# A minibinder against a Bacillus methanolicus metallo-endopeptidase

The starting design is a 63-residue minibinder that lays its first helix across strands of the target, an ImmA/IrrE family metallo-endopeptidase from Bacillus methanolicus, with its own strands and loops alongside. All structures are models, and every statement about binding is a prediction drawn from them, not a measurement.

Target: MKITYTQTYLEDFISNLYKNLGILKPDQISEDNIATKLGILFFRENGPPSHIRVCGVDAIYVDARDSPKKQREQFFHELCHVLRHVGNQSIIPLSLREWQEIDARRFTKCAAIPFEMVKDWDLRNDNIIQKASDTFCVTEELCKERLLQIRNRIYFNKLIC

Starting design: MSELLRRLRRSLTAAAERNGNLSVTMTRDPDGDEETSRFVFRYQGRTRALYLSDDGARLEELD

Modelled complex:
């Protein structure tokens, strides 16, 4: 059976971002390196994850009380807001806020596990969820969701995201 | 909004004290404004000064 995978627009955005940052392999995914190269201040502190933009200076916070895997997911979530969203979430309409959060959840999965980095994996392997979690340093719950999304898109070739 | 600025000021103050991965220097405001903190840092070959108070922020390019 011929394997076919057509990336979504969001996946193309992330692929171009990673190409420009020199990120080609899982072990090159580094929150500190990404933040530095993008000019984003990055803080690991006790407290809820957040982002701030002031006078053209961007900052991302992740919660130091959480595991490294959850902190990575928080980083990508806030990174999506910094890169793709405008407006203060406290004053924008609720429907726009909800859309931005949906976009951030999608972004997090795609940035954490890019298809190009797992394209040669045997996704039927019994331990594939744990292998992905260890390789990409994200929770098994995220791995389960992302790998299922990839498998479904391969099988049907016309998945609508 | 002033809560987010206070958080950023605290975070940058701590970073300046630690000499960690974030290269930032806290300096005096040359105008003597005690309520405004001044942080000098480098970003992609540029030197910037971020001035933070409880109610405002401004950015100055130093190169």
């Amino acid at each position: 059976m011929k394997i076919t995978y057509t990336q979504t627009y969001l996946e193309d955005f992330i692929s171009n971002l990673y190409k420009n940052l020199g990120i080609l392999k899982p072990d090159q995914i580094s929150e500190d390196n990404i933040a530095t190269k993008l000019g984003i201040l990055f803080f690991r502190e006790n407290g809820p994850p957040s982002h701030i933009r002031v006078c053209g200076v961007d900052a991302i916070y992740v919660d130091a009380r959480d595991s490294p895997k959850k902190q990575r997911e928080q980083f990508f979530h806030e990174l999506c807001h910094v890169l793709r969203h405008v407006g203060n979430q406290s004053i924008i309409p609720l429907s726009l806020r909800e859309w931005q959060e949906i976009d951030a959840r999608r972004f997090t999965k795609c940035a954490a596990i890019p298809f190009e980095m797992v394209k040669d994996w045997d996704l039927r392997n019994d331990n594939i969820i744990q292998k992905a979690s260890d390789t990409f340093c994200v929770t098994e719950e995220l791995c389960k969701e992302r790998l299922l999304q990839i498998r479904n898109r391969i099988y049907f070739n016309k998945l609508i995201c | 909004m002033s809560e987010l600025l206070r958080r950023l000021r605290r975070s940058l103050t701590a970073a300046a004290e630690r000499n960690g991965n974030l290269s930032v220097t806290m300096t005096r405001d040359p105008d003597g404004d005690e309520e405004t903190s001044r942080f000098v840092f480098r970003y992609q070959g540029r030197t910037r000064a971020l001035y933070l108070s409880d109610d405002g922020a401004r950015l100055e390019e130093l190169d």

Each design mutates the baseline, the best binder so far. Mutated positions belong to the binder, and their contact partners to the target.

## The polar anchor and the fourth strand

The first design changes R to A at position 7 and A to R at position 57. Helix residue R7 forms a salt bridge with target E45, hydrogen bonds to S50 and the P48 backbone, and rests on Y61; A57 grazes target V54 and C55. The result is a large predicted loss, with no reliable pose. Removing the polar network is a plausible cause, though the added arginine may contribute.

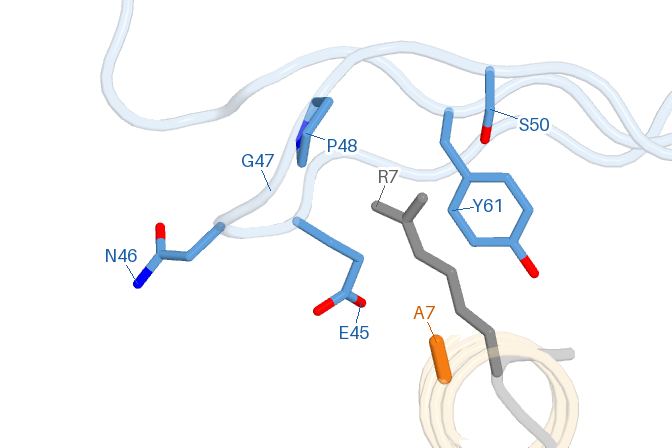
R to A at position 7 near target E45, S50 and Y61, with the old side chain gray, the new orange and target residues blue. Only one of the repeated predictions is pictured each time, with dashes for its possible hydrogen bonds; the text goes by what most predictions agree on, which may be fewer bonds.

Next come S to A at position 11 and L to D at position 59. S11 hydrogen bonds to target E45 and Y61 and packs against F43, while strand residue L59 covers V57. Predicted binding is sharply reduced, and the model finds no convincing placement. Either the missing hydroxyl or a charge facing valine could be responsible.

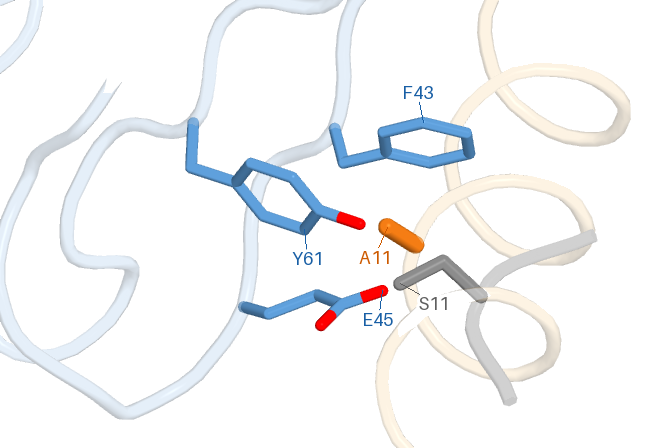
S to A at position 11, overlaid on the earlier pose, with target F43, E45 and Y61.

Changing R to I at position 58 replaces a strand residue that only brushes target C55. This is computed to be unfavorable. Isoleucine makes the same faint contact, leaving the result unexplained.

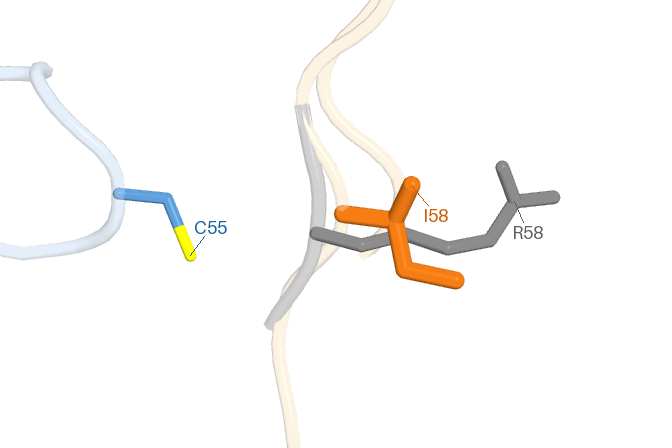
R to I at position 58 beside target C55.

## The second strand and the hydrophobic face

E to Q at position 34, a loop site without steady contacts, accompanies Y to L at position 43. Binder Y43 lies against target L38 and G39 and hydrogen bonds to the L38 backbone. Predicted binding is improved, and both mutations enter the baseline. L43 keeps the G39 contact, binder Q44 settles against L38 and G39, and binder L22 leaves L41 and F43. A smaller residue may let this edge sit closer, though neither mutation is tested alone.

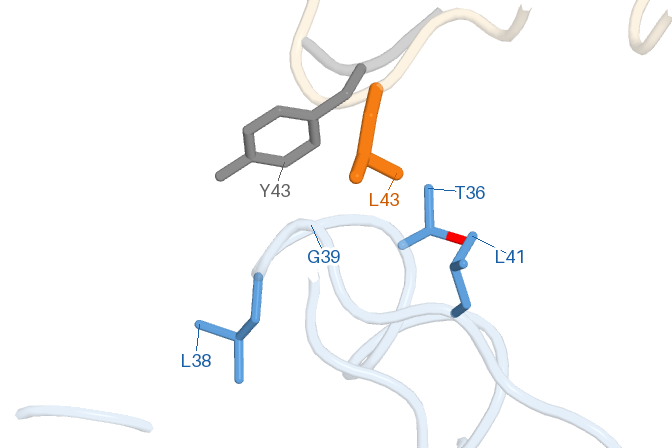
Y to L at position 43 near target T36, L38, G39 and L41.

Another design combines M to T at position 1, L to W at position 8 and Q to Y at position 44. M1 has no steady partner, L8 packs against target F43 and I52, and Q44 hydrogen bonds to the K37 and L38 backbone. A large predicted loss follows, without a dependable pose. Either aromatic ring might crowd the interface.

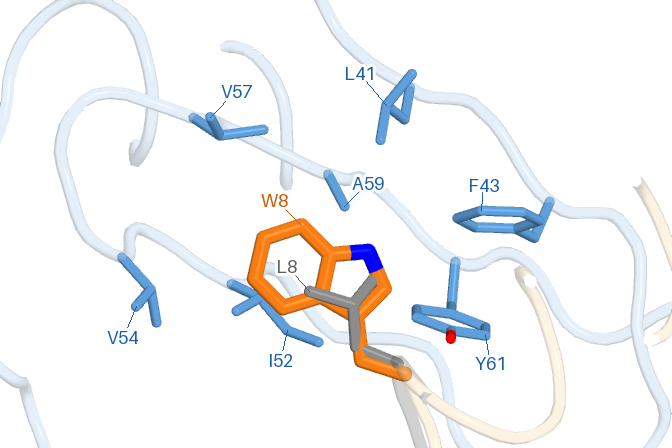
L to W at position 8 among target F43, I52, V54 and Y61.

F to Y at position 41 is paired with L to V at position 59. Binder F41 skims target V57, which L59 contacts fully. Predicted binding is reduced. Y41 grazes target L41, and V59 scarcely reaches V57, suggesting that valine is too short, although the tyrosine may also matter.

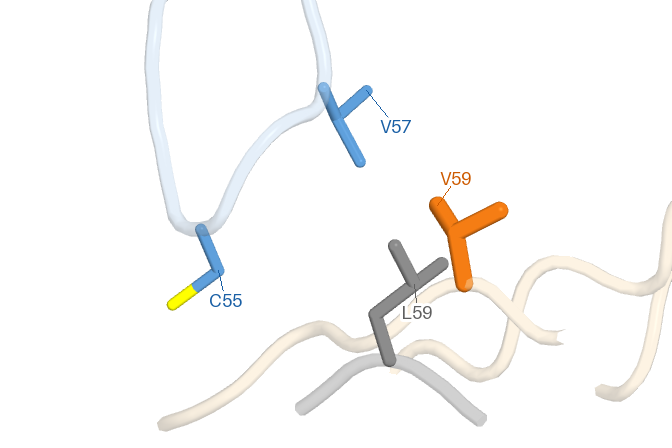
L to V at position 59 beside target C55 and V57.

V to L at position 24 alters a loop residue with no lasting target contact. Predicted binding is essentially unchanged, and the baseline stands. Leucine likewise finds no partner.

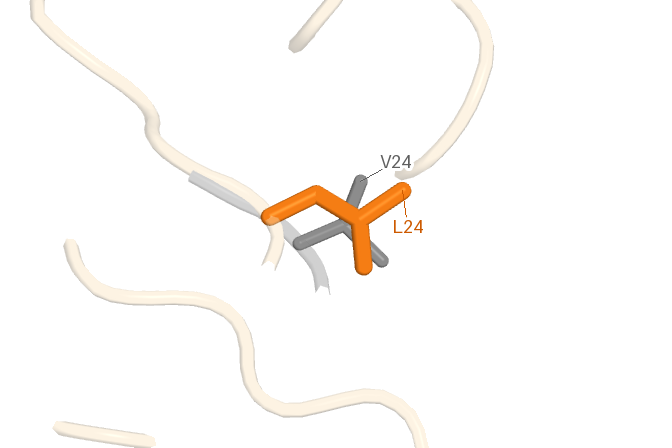
V to L at position 24, with no target residue close enough to draw.

The following design makes L to I at position 5, E to R at position 17 and Q to G at position 44. L5 rests on target V54, E17 has no steady partner, and Q44 engages the K37 to G39 stretch. The combination is computed to be favorable and is carried forward. G44 forms a backbone-to-backbone hydrogen bond with target T36, which binder L43 also reaches. I5 only brushes V54 and R7 loses its P48 bond, but binder L8 gains V54 and L12 gains L41. A small residue at 44 may permit closer backbone approach, though credit cannot be separated.

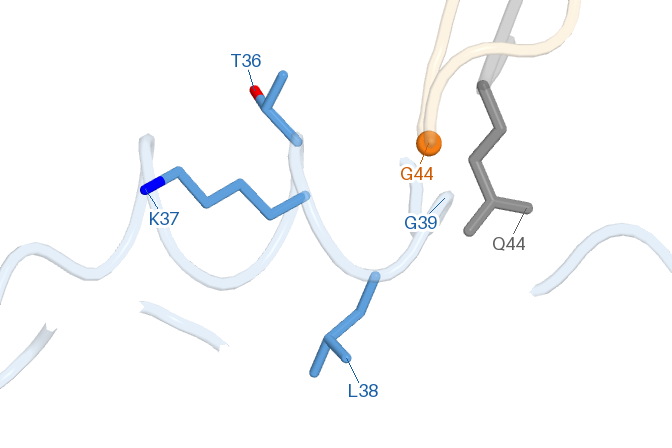
Q to G at position 44 alongside target T36 through G39.

## Along the first helix

R to E at position 7 comes with L to I at position 12. Here R7 hydrogen bonds to target S50 and leans on Y61, while L12 covers L41 and F43. The pair gives a predicted loss. I12 keeps its partners, but E7 retains only Y61, even as binder R10 forms a salt bridge with E45. An acid probably suits the neighborhood of E45 poorly.

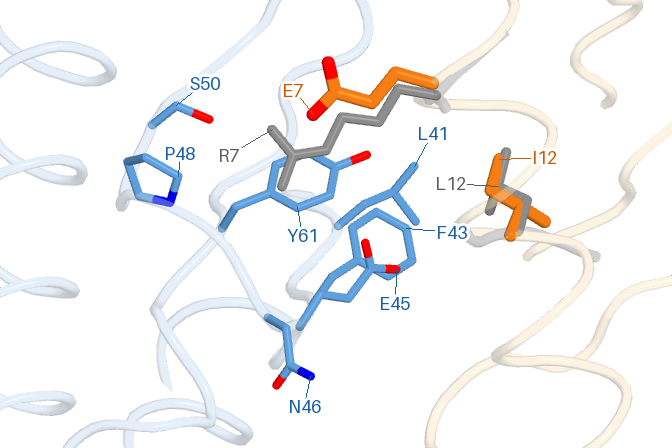
R to E at position 7 and L to I at position 12, with target L41, F43, E45, S50 and Y61.

L to Y at position 12 and L to I at position 59 replace the leucines on target L41 and F43 and on V57, respectively. Predicted binding is greatly reduced, and no credible pose emerges. Tyrosine may be too bulky, but the altered branching at 59 could share the blame.

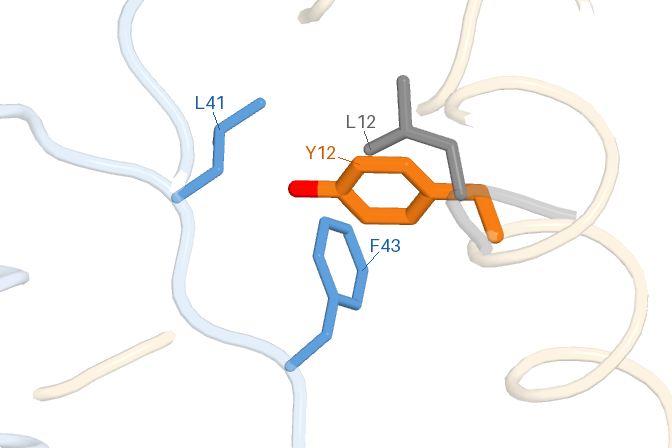
L to Y at position 12 near target L41 and F43.

L to D at position 4 changes a residue that lies on target I52 near the start of the helix. It brings a predicted gain and joins the baseline. D4 still touches I52, while binder I5 packs against V54, N21 against D32 and L22 against L41. Aspartate often stabilizes the beginning of a helix, which may help, but its own contact does not explain the gain.

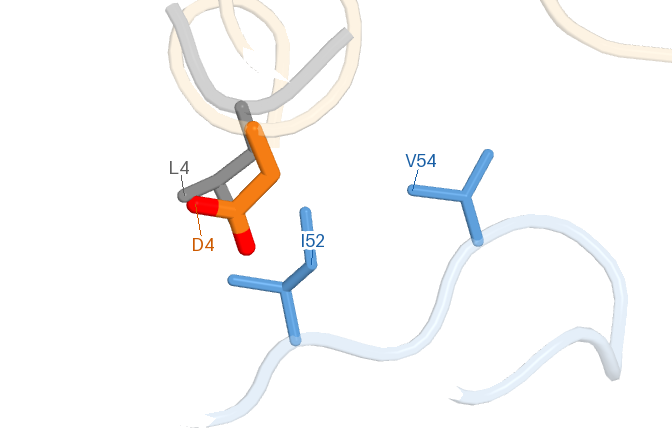
L to D at position 4 near target I52 and V54.

L to W at position 8 now appears alone, replacing a leucine nestled among target F43, I52 and V54. This is computed to be strongly unfavorable. Tryptophan spreads to L41, V57, D58, A59 and Y61 but leaves F43, and both the I5 contact with V54 and the R7 salt bridge disappear. The ring probably displaces the helix, so wider contact need not mean better fit.

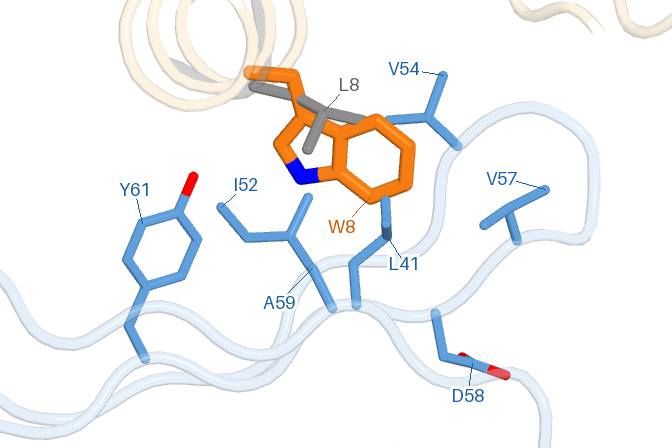
L to W at position 8 amid target L41, I52, V54, V57 and Y61.

The same leucine undergoes L to I at position 8, together with L to M at position 59, where L59 covers target C55 and V57. The predicted loss is large. I8 touches I52 and A59 but misses F43 and V54, M59 has no steady partner, and binder L12 and L22 leave L41. Shape appears to matter beyond hydrophobicity, at one site or both.

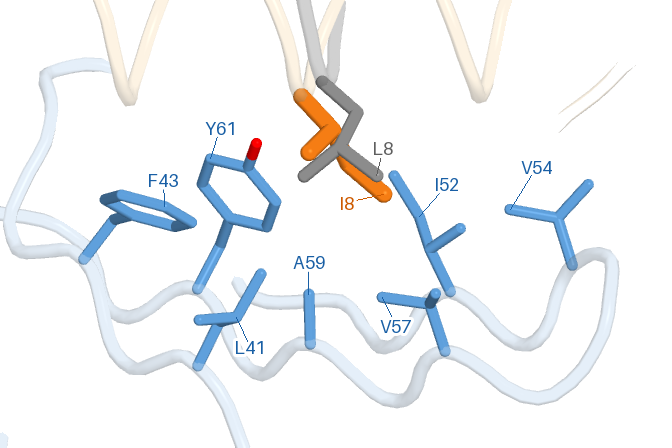
L to I at position 8 near target F43, I52, V54 and A59.

D to V at position 4, L to N at position 8 and L to E at position 52 arrive together. D4 touches target I52, L8 fills its hydrophobic site, and binder L52 grazes V54. Predicted binding is heavily reduced, with no trustworthy pose. Polar groups facing nonpolar surface are a likely, though unisolated, cause.

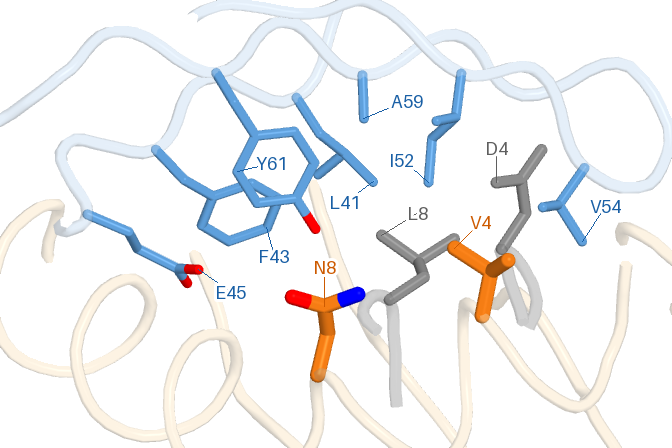
L to N at position 8 and D to V at position 4, overlaid on the earlier pose, near target F43, I52 and V54.

## The interface rim

S to P at position 11 is combined with L to V at position 43. S11 hydrogen bonds to target E45 and Y61, and binder L43 spans T36, G39 and L41. The design is computed to be unfavorable. P11 packs in place without those bonds, V43 reaches only G39, and the R7 salt bridge is lost. Proline may also distort the helix.

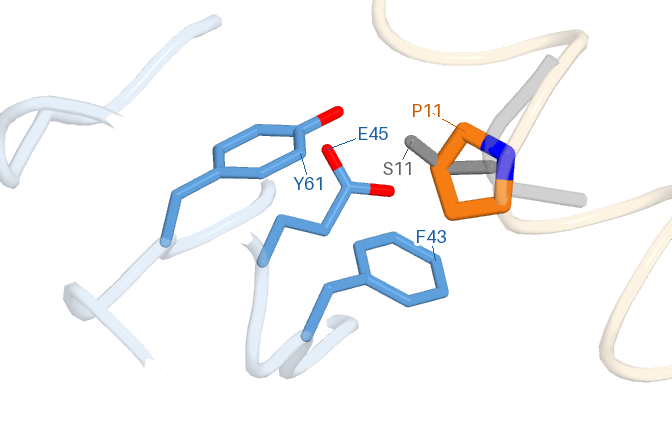
S to P at position 11 with target F43, E45 and Y61.

L to I at position 22 changes a loop residue resting on target L41 and F43, while L to W at position 43 changes the one on T36, G39 and L41. A predicted loss results. W43 adds I40, V57 and a hydrogen bond to the G39 backbone, but I22 disengages and binder L8 leaves I52. The lost packing may outweigh the additions.

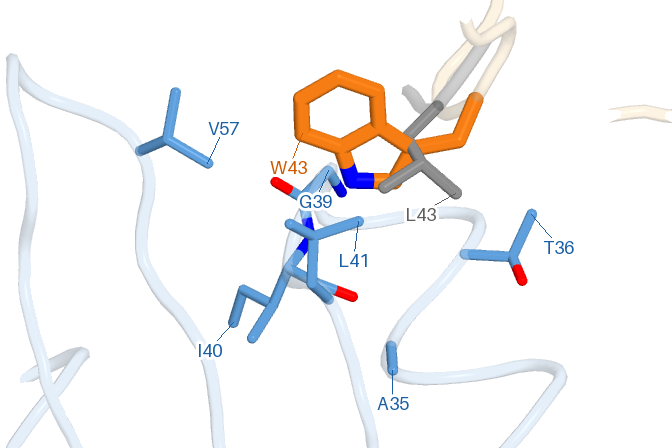
L to W at position 43 near target T36, G39, I40 and V57.

G to A at position 44 adds a methyl group where the binder backbone bonds to target T36. Predicted binding stays about level, so glycine is retained. The bond persists, suggesting room for a small side chain.

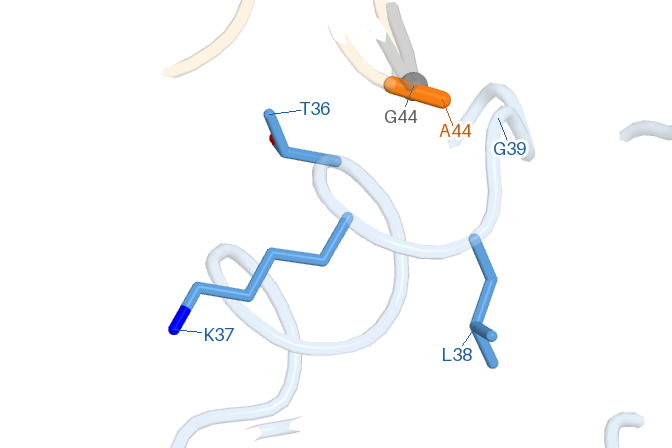
G to A at position 44 beside target T36 through G39.

R to A at position 7 returns, with N to F at position 21 and L to A at position 52. R7 engages target E45, S50 and Y61, N21 hydrogen bonds to D32, and L52 brushes V54. The outcome is a large predicted loss. A7 scarcely touches Y61, F21 and A52 have no steady partners, and binder L22 leaves L41 and F43. Losing polar contacts at both sites plausibly contributes.

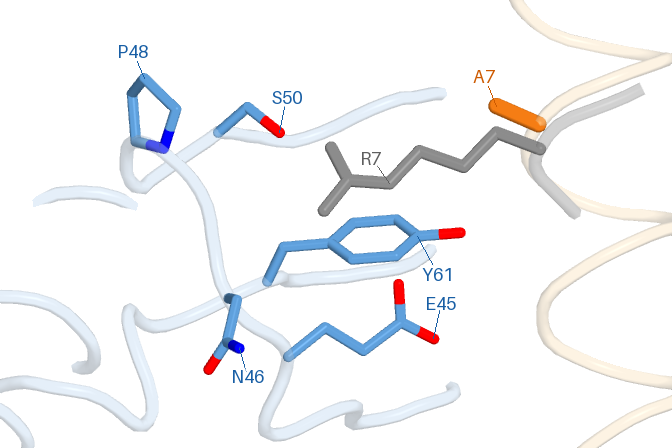
R to A at position 7 near target E45, S50 and Y61.

## What the target favors

The best design carries D4, I5, R17, Q34, L43 and G44. Its modeled interface is confident, and its predicted binding is much improved over the start.

Final design: MSEDIRRLRRSLTAAARRNGNLSVTMTRDPDGDQETSRFVFRLGGRTRALYLSDDGARLEELD

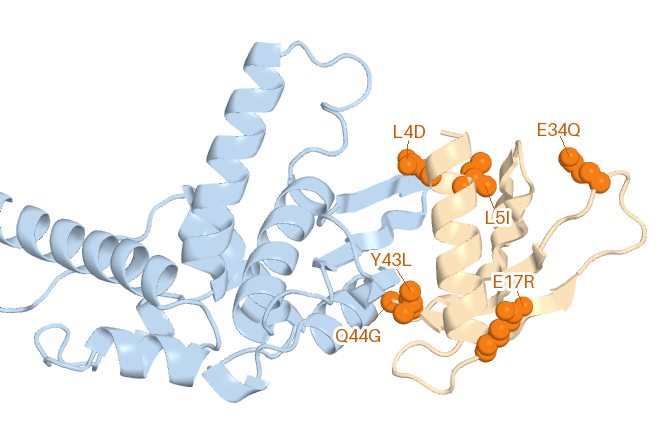
The final complex, with the target pale blue, the binder pale orange and side chains that differ from the start as orange spheres.

The predictions favor leucine at binder position 8, fitted among target F43, I52 and V54, supported by leucines at 12 and 22 on L41 and F43 and at 59 on C55 and V57. Beside this hydrophobic patch, they favor arginine at 7 and serine at 11 to bond with target E45, S50 and Y61. At the rim, the preferred arrangement has aspartate at 4, asparagine at 21 facing target D32, leucine at 43, and glycine or alanine at 44, whose backbone bonds to T36.

The predictions argue against tryptophan at 8 and isoleucine at 58, each tested alone. Evidence from combined mutations also discourages removing the polar groups at 7 and 11, or replacing the leucines at 8, 12, 22 and 59 with polar, bulkier or differently shaped side chains.